Engineer: The site on bovine gastrotropin mixes greasy side chains with basic residues and exposed loop backbone, so an antibody Fv has to cover nonpolar surface without stranding polar groups.

The target sequence is: AFTGKYETESEKNYDEFMKRLGLSSDRIEKGRNFKVISEIQQDGQNFTWSQHYPGGHSISNNFTIGKETEMETVGNKKFKVTVKMEGGKVVVDSANYHHTVEIVDGKLVEVSTFGGVIYERVSKKVA

The starting Fv is: VH: QVQLVQSGAEVKKPGASVKVSCKAFGYTYSDDPIHWVRQAPGQGLEWVGWIFDLLGVENYAQKFQGRVTMTRDTSISTAYMELSRLRSDDTAVYYCARDLGYNLAINIWGQGTMVTVSS VL: DIQMTQSPSSVSASVGDRVTIACRASESVSKYLNWYQQRPGKAPQLLIYAASKLQSGVPSRFSGSGSGTDFTLTINSLQPEDFATYYCQQNYVARYTFGGGTKLEIK

A model of the two together, with the target as the first chain:
């Protein structure tokens, strides 16, 4: 049960992770300490996952667990991915990238690994 | 048994473009970064750029900005690097390469494609 | 872009010697420093990644150390097949950069 509205509470390794992805210093500085709102609607294996950023920019993705889907990042880049569910976690991975999302004590916990860096974002439930 | 096999040598005139292909065997490119590195005759290694389609990320070395495009066709497991407005100092062996989970360290290299730019 | 400076540019040594090659970054690259070996006419091969981790299949006589801006590659008990050029590379931030190379000649 991921359904809810979540707001960023804390992050670990934001700067190093974004550097590993190759983001510019300007993009990194602008995104540091953002209070991102995640709105999630889950209906069985079907998800609507919206992210709202300071300054009014939003993205929304619909996907079904196990089904290849085209998704969009905040930078308006599109990619194809199959989202999995493993042990109660929403998972996206490849040989070099691993991303998990789970609910821990009512909070949304996102963990991303890329280039040897582990990034964590914890969001508290606000609705 | 991952192998990267590149297209053959090219000879080009200044001002032209070249497109080098890199076909993967034993694994797909769809979920991994693809790097391109070049080496001019008698010179050291020079990183050209990388793409990572899963996250929609691309990065090019500053000297190639605006002249290089890297693409991938996953249906035939092939990556491409196109370099435009060629100059004589673009003469080099161009390698495609990939990281198999070694923190973006390149551990699989293609055989290289010699591109010669001469008038 | 982060400049990578290797020293020496070349070195001659005998079989059995210990050889150390230095690599300096113009700014911190944390542990994200790789070492490659390139034999004449061949594509490069990864030796060391993340400053000190040995690539699978690389002999234990190769080791790497350092973090931040100063790194070394050490070859203990040099063998004839170690004749090659060695490159460091930072892969901390794009745009990644290589050092100028160190040519190792065996006496």

Analyst: All structures and outcomes here come from computed predictions of the interface, not from measurement. Numbering is sequential along each chain, and binder residues are marked heavy or light.

Engineer: With lysine in place of heavy Gly101, glycine in place of heavy Tyr102 and methionine in place of heavy Ile106, does the Fv still hold the target as well?

Analyst: Yes, it is predicted to hold even better, and becomes the current lead. The new CDR-H3 residues at most graze the target, but heavy Asp99 and the heavy Leu104 backbone gain hydrogen bonds to target Asn96. The loop may sit better, though this variant alone cannot assign the credit.

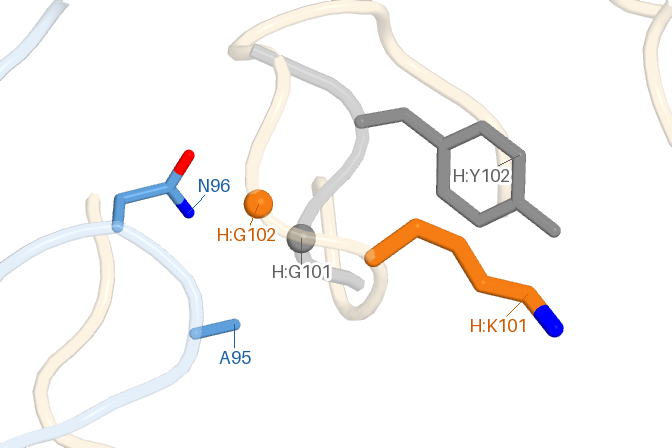
Glycine in place of heavy Tyr102 and lysine in place of heavy Gly101 near target Ala95 and Asn96, with the old binder overlaid on the new pose, old side chains gray, new ones orange and target residues blue. The close-ups each come from a single predicted structure, whose polar contacts are dashed; the text counts only contacts that most of the models share.

Engineer: Is aspartate in place of heavy Gly56 expected to keep, gain or lose binding?

Analyst: It is expected to gain, and is carried forward. The CDR-H2 glycine only brushes target Thr73. Aspartate hydrogen-bonds to that threonine and the target Gly75 backbone, and forms a salt bridge with target Lys77, so a carboxylate seems well suited to this polar edge.

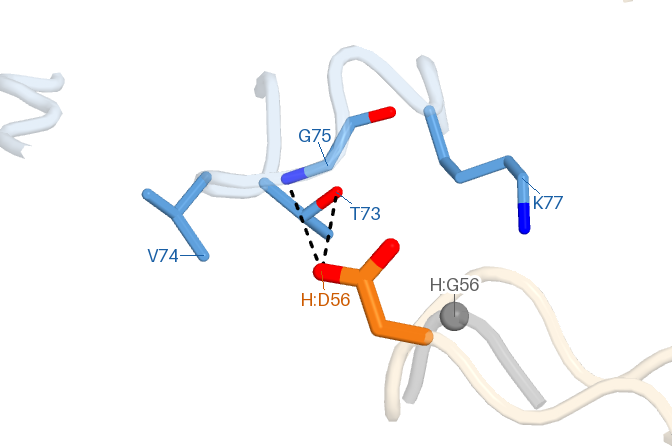
Aspartate in place of heavy Gly56, with target Thr73, Gly75 and Lys77.

Engineer: Does tyrosine in place of heavy Asp32 improve complementarity?

Analyst: No, predicted binding worsens. This CDR-H1 aspartate hydrogen-bonds to target Ser94 and Asn96 and to the backbone of target Ala95 and Asn96. Tyrosine merely rests against the alanine, apparently a poor exchange for that network.

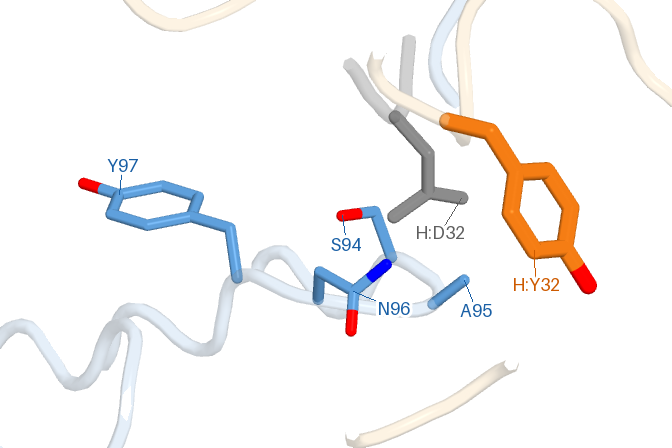
Tyrosine in place of heavy Asp32, with target Ser94, Ala95 and Asn96.

Engineer: Does tyrosine in place of heavy Asp31 disrupt association?

Analyst: No, modelled association is slightly promoted, making this the current lead. Aspartate touches only target Phe79. Tyrosine keeps that contact, extends over target Val81, Asp93 and Ser94, and hydrogen-bonds to the target Asp93 backbone. A ring with a polar tip plausibly suits this mixed surface.

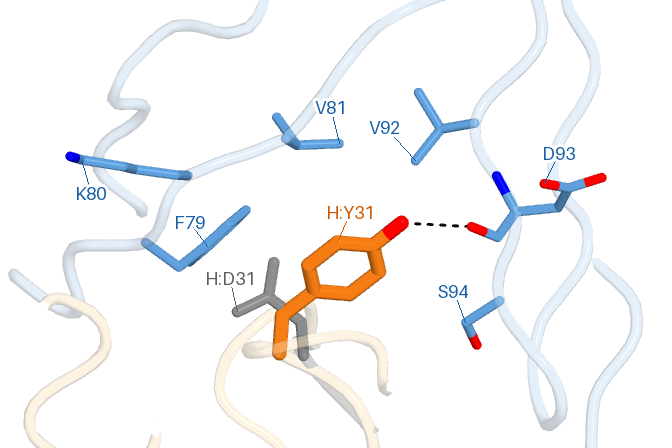
Tyrosine in place of heavy Asp31, with target Phe79, Val81, Asp93 and Ser94.

Engineer: Are tyrosine in place of heavy Asp56 and glutamines in place of heavy Val57 and Leu104 likely to strengthen binding?

Analyst: No, they are predicted to weaken it. Tyrosine reaches target Leu23 and Arg27 but gives up the aspartate's hydrogen bonds. Heavy Gln57 trades contact with target Leu21 for bonds to nearby target backbone, while heavy Gln104 stays against target Gly115. The losses seem to outweigh the gains, but the mutations cannot be separated.

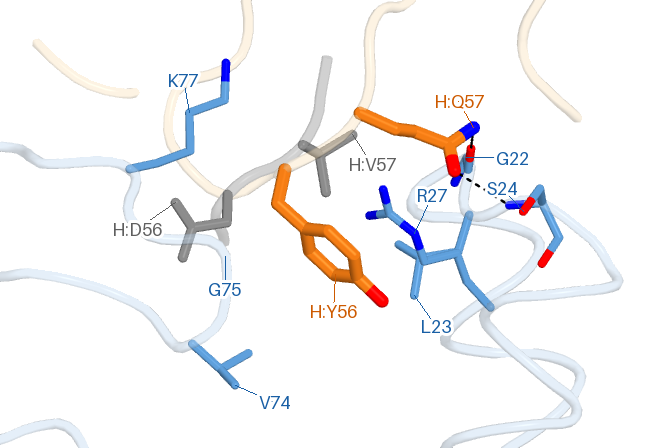
Tyrosine in place of heavy Asp56 and glutamine in place of heavy Val57, with target Leu23, Ser24, Arg27 and Gly75.

Engineer: With tyrosine back in place of heavy Gly102, does the variant hold on as well as the current lead?

Analyst: No, it is predicted to hold less well. Glycine makes a backbone-to-backbone hydrogen bond with target Ala95, whereas tyrosine only skims target Asn96, and heavy Asp32 loses its bonds to that asparagine. This isolates a benefit of glycine, probably that it lets the loop approach closely.

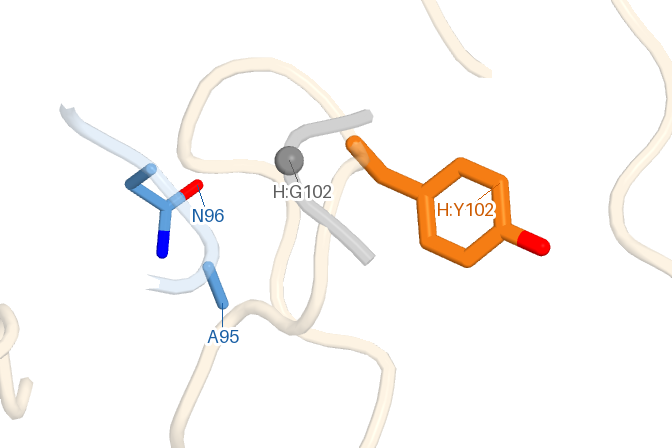
Tyrosine in place of heavy Gly102, with target Ala95 and Asn96.

Engineer: Should aspartate in place of light Tyr32 keep, gain or lose binding?

Analyst: It is expected to keep it, and the current lead stands. In CDR-L1, packing against target Arg20 gives way to a salt bridge with it, while light Tyr92 loses its packing there. Either way of meeting the arginine seems about equally useful.

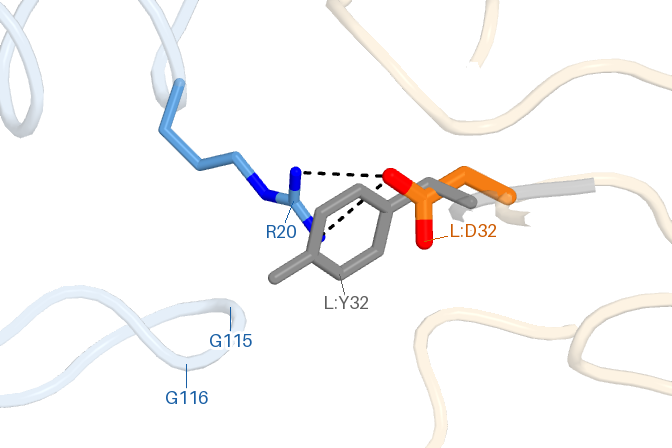
Aspartate in place of light Tyr32, with target Arg20, Gly115 and Gly116.

Engineer: Does asparagine in place of heavy Leu55 improve the fit?

Analyst: No, computed binding worsens. Leucine lies against target Leu21 and Tyr97. Asparagine keeps the former and adds a backbone hydrogen bond to target Lys77, but both it and heavy Phe52 lose target Tyr97. This patch appears to prefer a nonpolar partner.

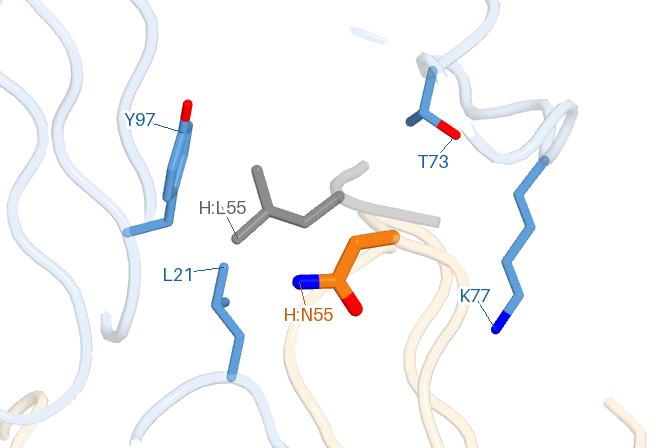
Asparagine in place of heavy Leu55, with target Leu21, Lys77 and Tyr97.

Engineer: Do isoleucine in place of heavy Tyr29, tyrosine in place of heavy Asp32 and glycine in place of heavy Asp99 disrupt association?

Analyst: Yes, predicted association is severely disrupted. Heavy position 29 lets go of target Ser94, heavy 99 lets go of target Asn96, and heavy 32 loses its hydrogen bonds. All three withdraw contacts from the same target loop, which may explain the size of the drop.

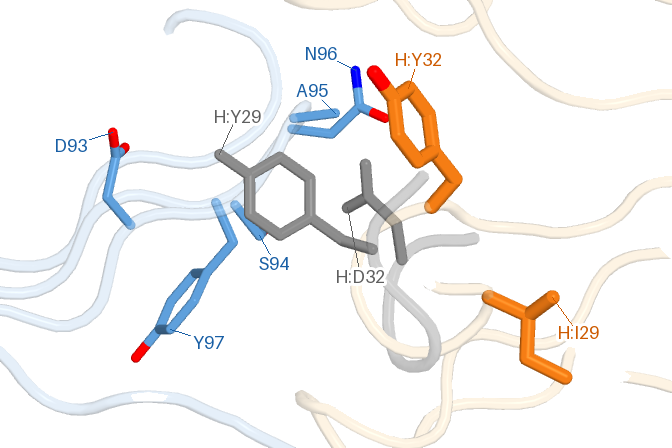
Tyrosine in place of heavy Asp32 and isoleucine in place of heavy Tyr29, with target Ser94, Ala95 and Asn96.

Engineer: Is leucine in place of heavy Tyr29 likely to strengthen binding?

Analyst: No, it is expected to weaken it. Tyrosine leans on target Ser94, while leucine finds no lasting contact, and the bond from heavy Gly102 to target Ala95 also disappears. The ring may help seat CDR-H1.

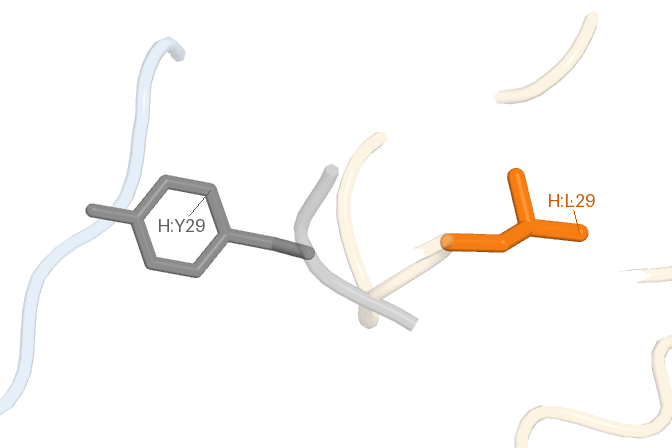
Leucine in place of heavy Tyr29, with the old binder overlaid on the new pose.

Engineer: With histidine in place of heavy Asp56, leucine in place of heavy Lys101 and serine in place of heavy Gly102, does the variant hold on as well?

Analyst: No, its predicted hold is far weaker. Histidine touches target Val74 and Gly75 without the aspartate's hydrogen bonds. Leucine makes no stable contact where lysine made little, and serine still bonds to the target Ala95 backbone. The missing carboxylate is a plausible contributor, but is not isolated here.

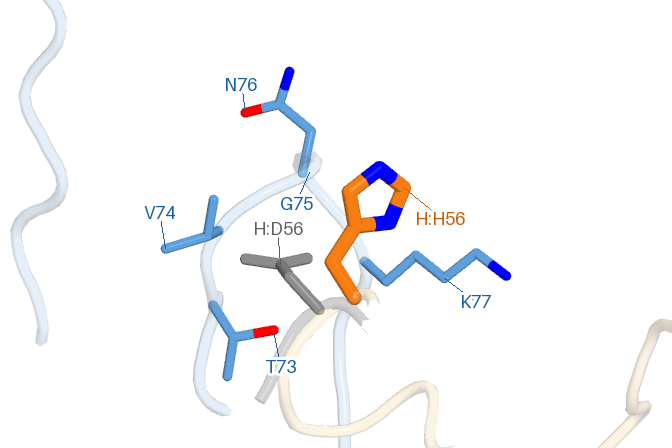
Histidine in place of heavy Asp56, with target Thr73, Val74 and Gly75.

Engineer: Take histidine in place of heavy Asp32, glutamine in place of heavy Asp56 and tyrosine in place of light Asn91. Is binding kept, gained or lost?

Analyst: A large loss is predicted. Both hydrogen-bonding aspartates are removed, along with a CDR-L3 asparagine that has no consistent contact. The modelled arrangement is too uncertain for the new contacts to explain anything.

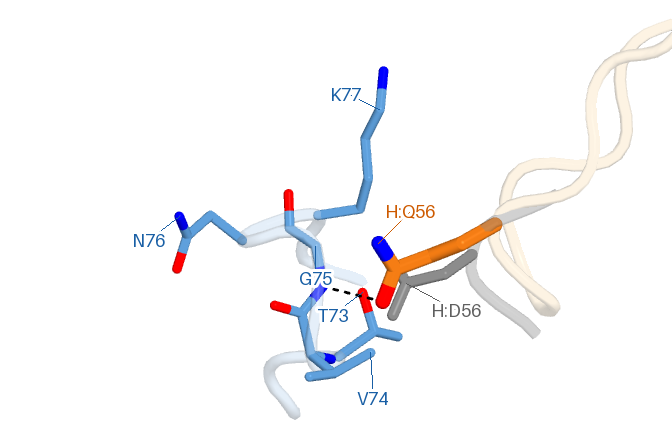
Glutamine in place of heavy Asp56, with target Thr73, Gly75 and Lys77.

Engineer: Does phenylalanine in place of heavy Trp50 improve complementarity?

Analyst: No, predicted binding is about unchanged, so tryptophan stays. It covers target Leu21 and Phe114, whereas the smaller ring hardly reaches the leucine. Heavy Leu104 picks up target Phe114 and heavy Asp56 regains a salt bridge to target Lys77, absent in the current lead, which may compensate.

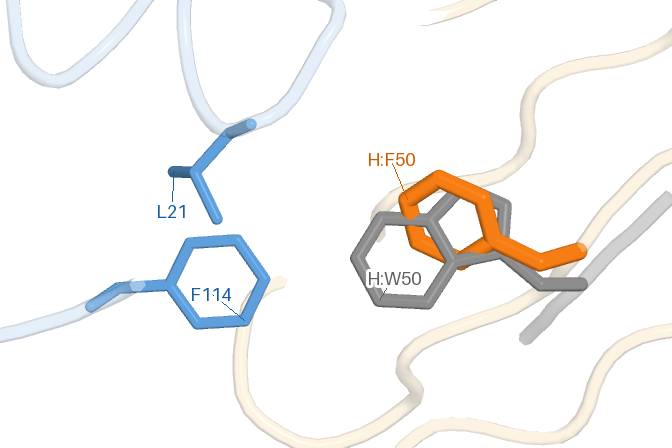
Phenylalanine in place of heavy Trp50, with target Leu21 and Phe114.

Engineer: Does histidine in place of heavy Asp32, on its own, disrupt association?

Analyst: Yes, modelled association is badly disrupted. Histidine touches target Asn96 but makes none of the aspartate's hydrogen bonds, and heavy Tyr29 and Tyr31 lose some of their contacts. As with tyrosine here, a bulky ring seems unable to replace a compact acceptor.

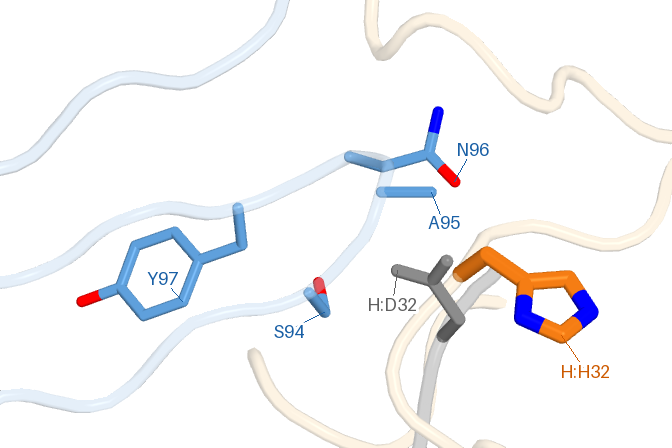
Histidine in place of heavy Asp32, with target Ser94, Ala95 and Asn96.

Engineer: Are tyrosine in place of heavy Asp32, glycine in place of heavy Asp56 and aspartate in place of light Asn91 likely to strengthen binding?

Analyst: No, they are predicted to weaken it greatly. Light Asp91 gains a salt bridge to target Arg20, but both heavy positions lose their hydrogen bonds and the Fv shifts on the target. The new charge pair apparently cannot offset that.

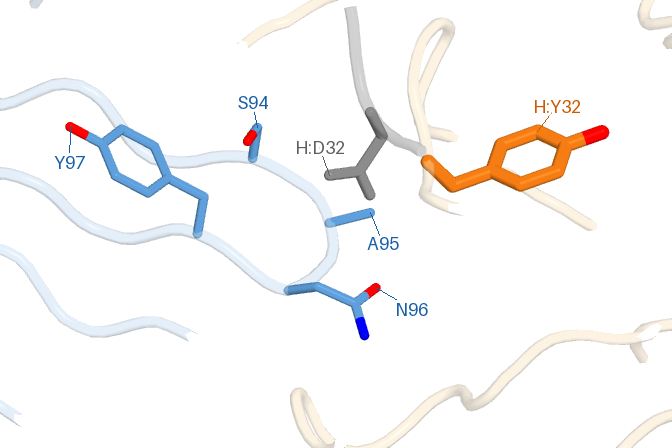
Tyrosine in place of heavy Asp32, with target Ser94 through Tyr97.

Engineer: Which design comes out best overall?

Analyst: The one carrying heavy Tyr31, Asp56, Lys101, Gly102 and Met106. It is predicted to bind far better than the start, with a confidently modelled interface.

Its sequence is: VH: QVQLVQSGAEVKKPGASVKVSCKAFGYTYSYDPIHWVRQAPGQGLEWVGWIFDLLDVENYAQKFQGRVTMTRDTSISTAYMELSRLRSDDTAVYYCARDLKGNLAMNIWGQGTMVTVSS VL: DIQMTQSPSSVSASVGDRVTIACRASESVSKYLNWYQQRPGKAPQLLIYAASKLQSGVPSRFSGSGSGTDFTLTINSLQPEDFATYYCQQNYVARYTFGGGTKLEIK

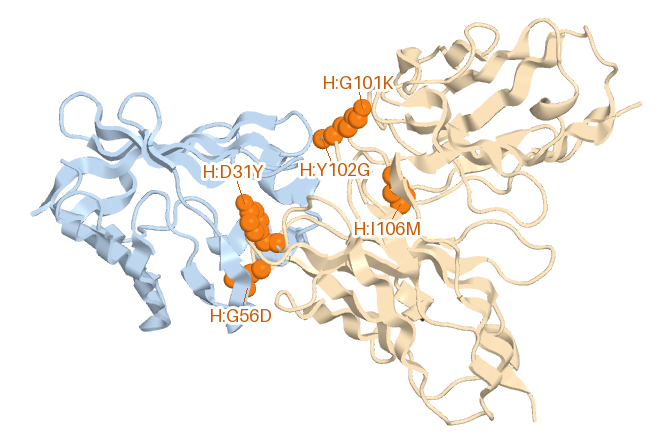
The whole final complex, with the target pale blue, the binder pale orange and side chains that differ from the start as orange spheres.

Engineer: What does this target want from a binder?

Analyst: The predictions favor close polar contact with the target loop from Ser94 to Asn96, through aspartate at heavy 32 and glycine at heavy 102, supported by tyrosines at heavy 29 and, more modestly, heavy 31. They also favor aspartate at heavy 56 facing target Thr73 and Gly75, and nonpolar CDR-H2 side chains, notably heavy Leu55, over target Leu21 and Tyr97. Heavy 50 accepts tryptophan or phenylalanine, and light 32 tyrosine or aspartate, while the separate value of heavy Lys101 and Met106 is unknown. They argue against rings at heavy 32 or 102, aliphatic replacements at heavy 29, a polar amide at heavy 55, and giving up the heavy 56 carboxylate.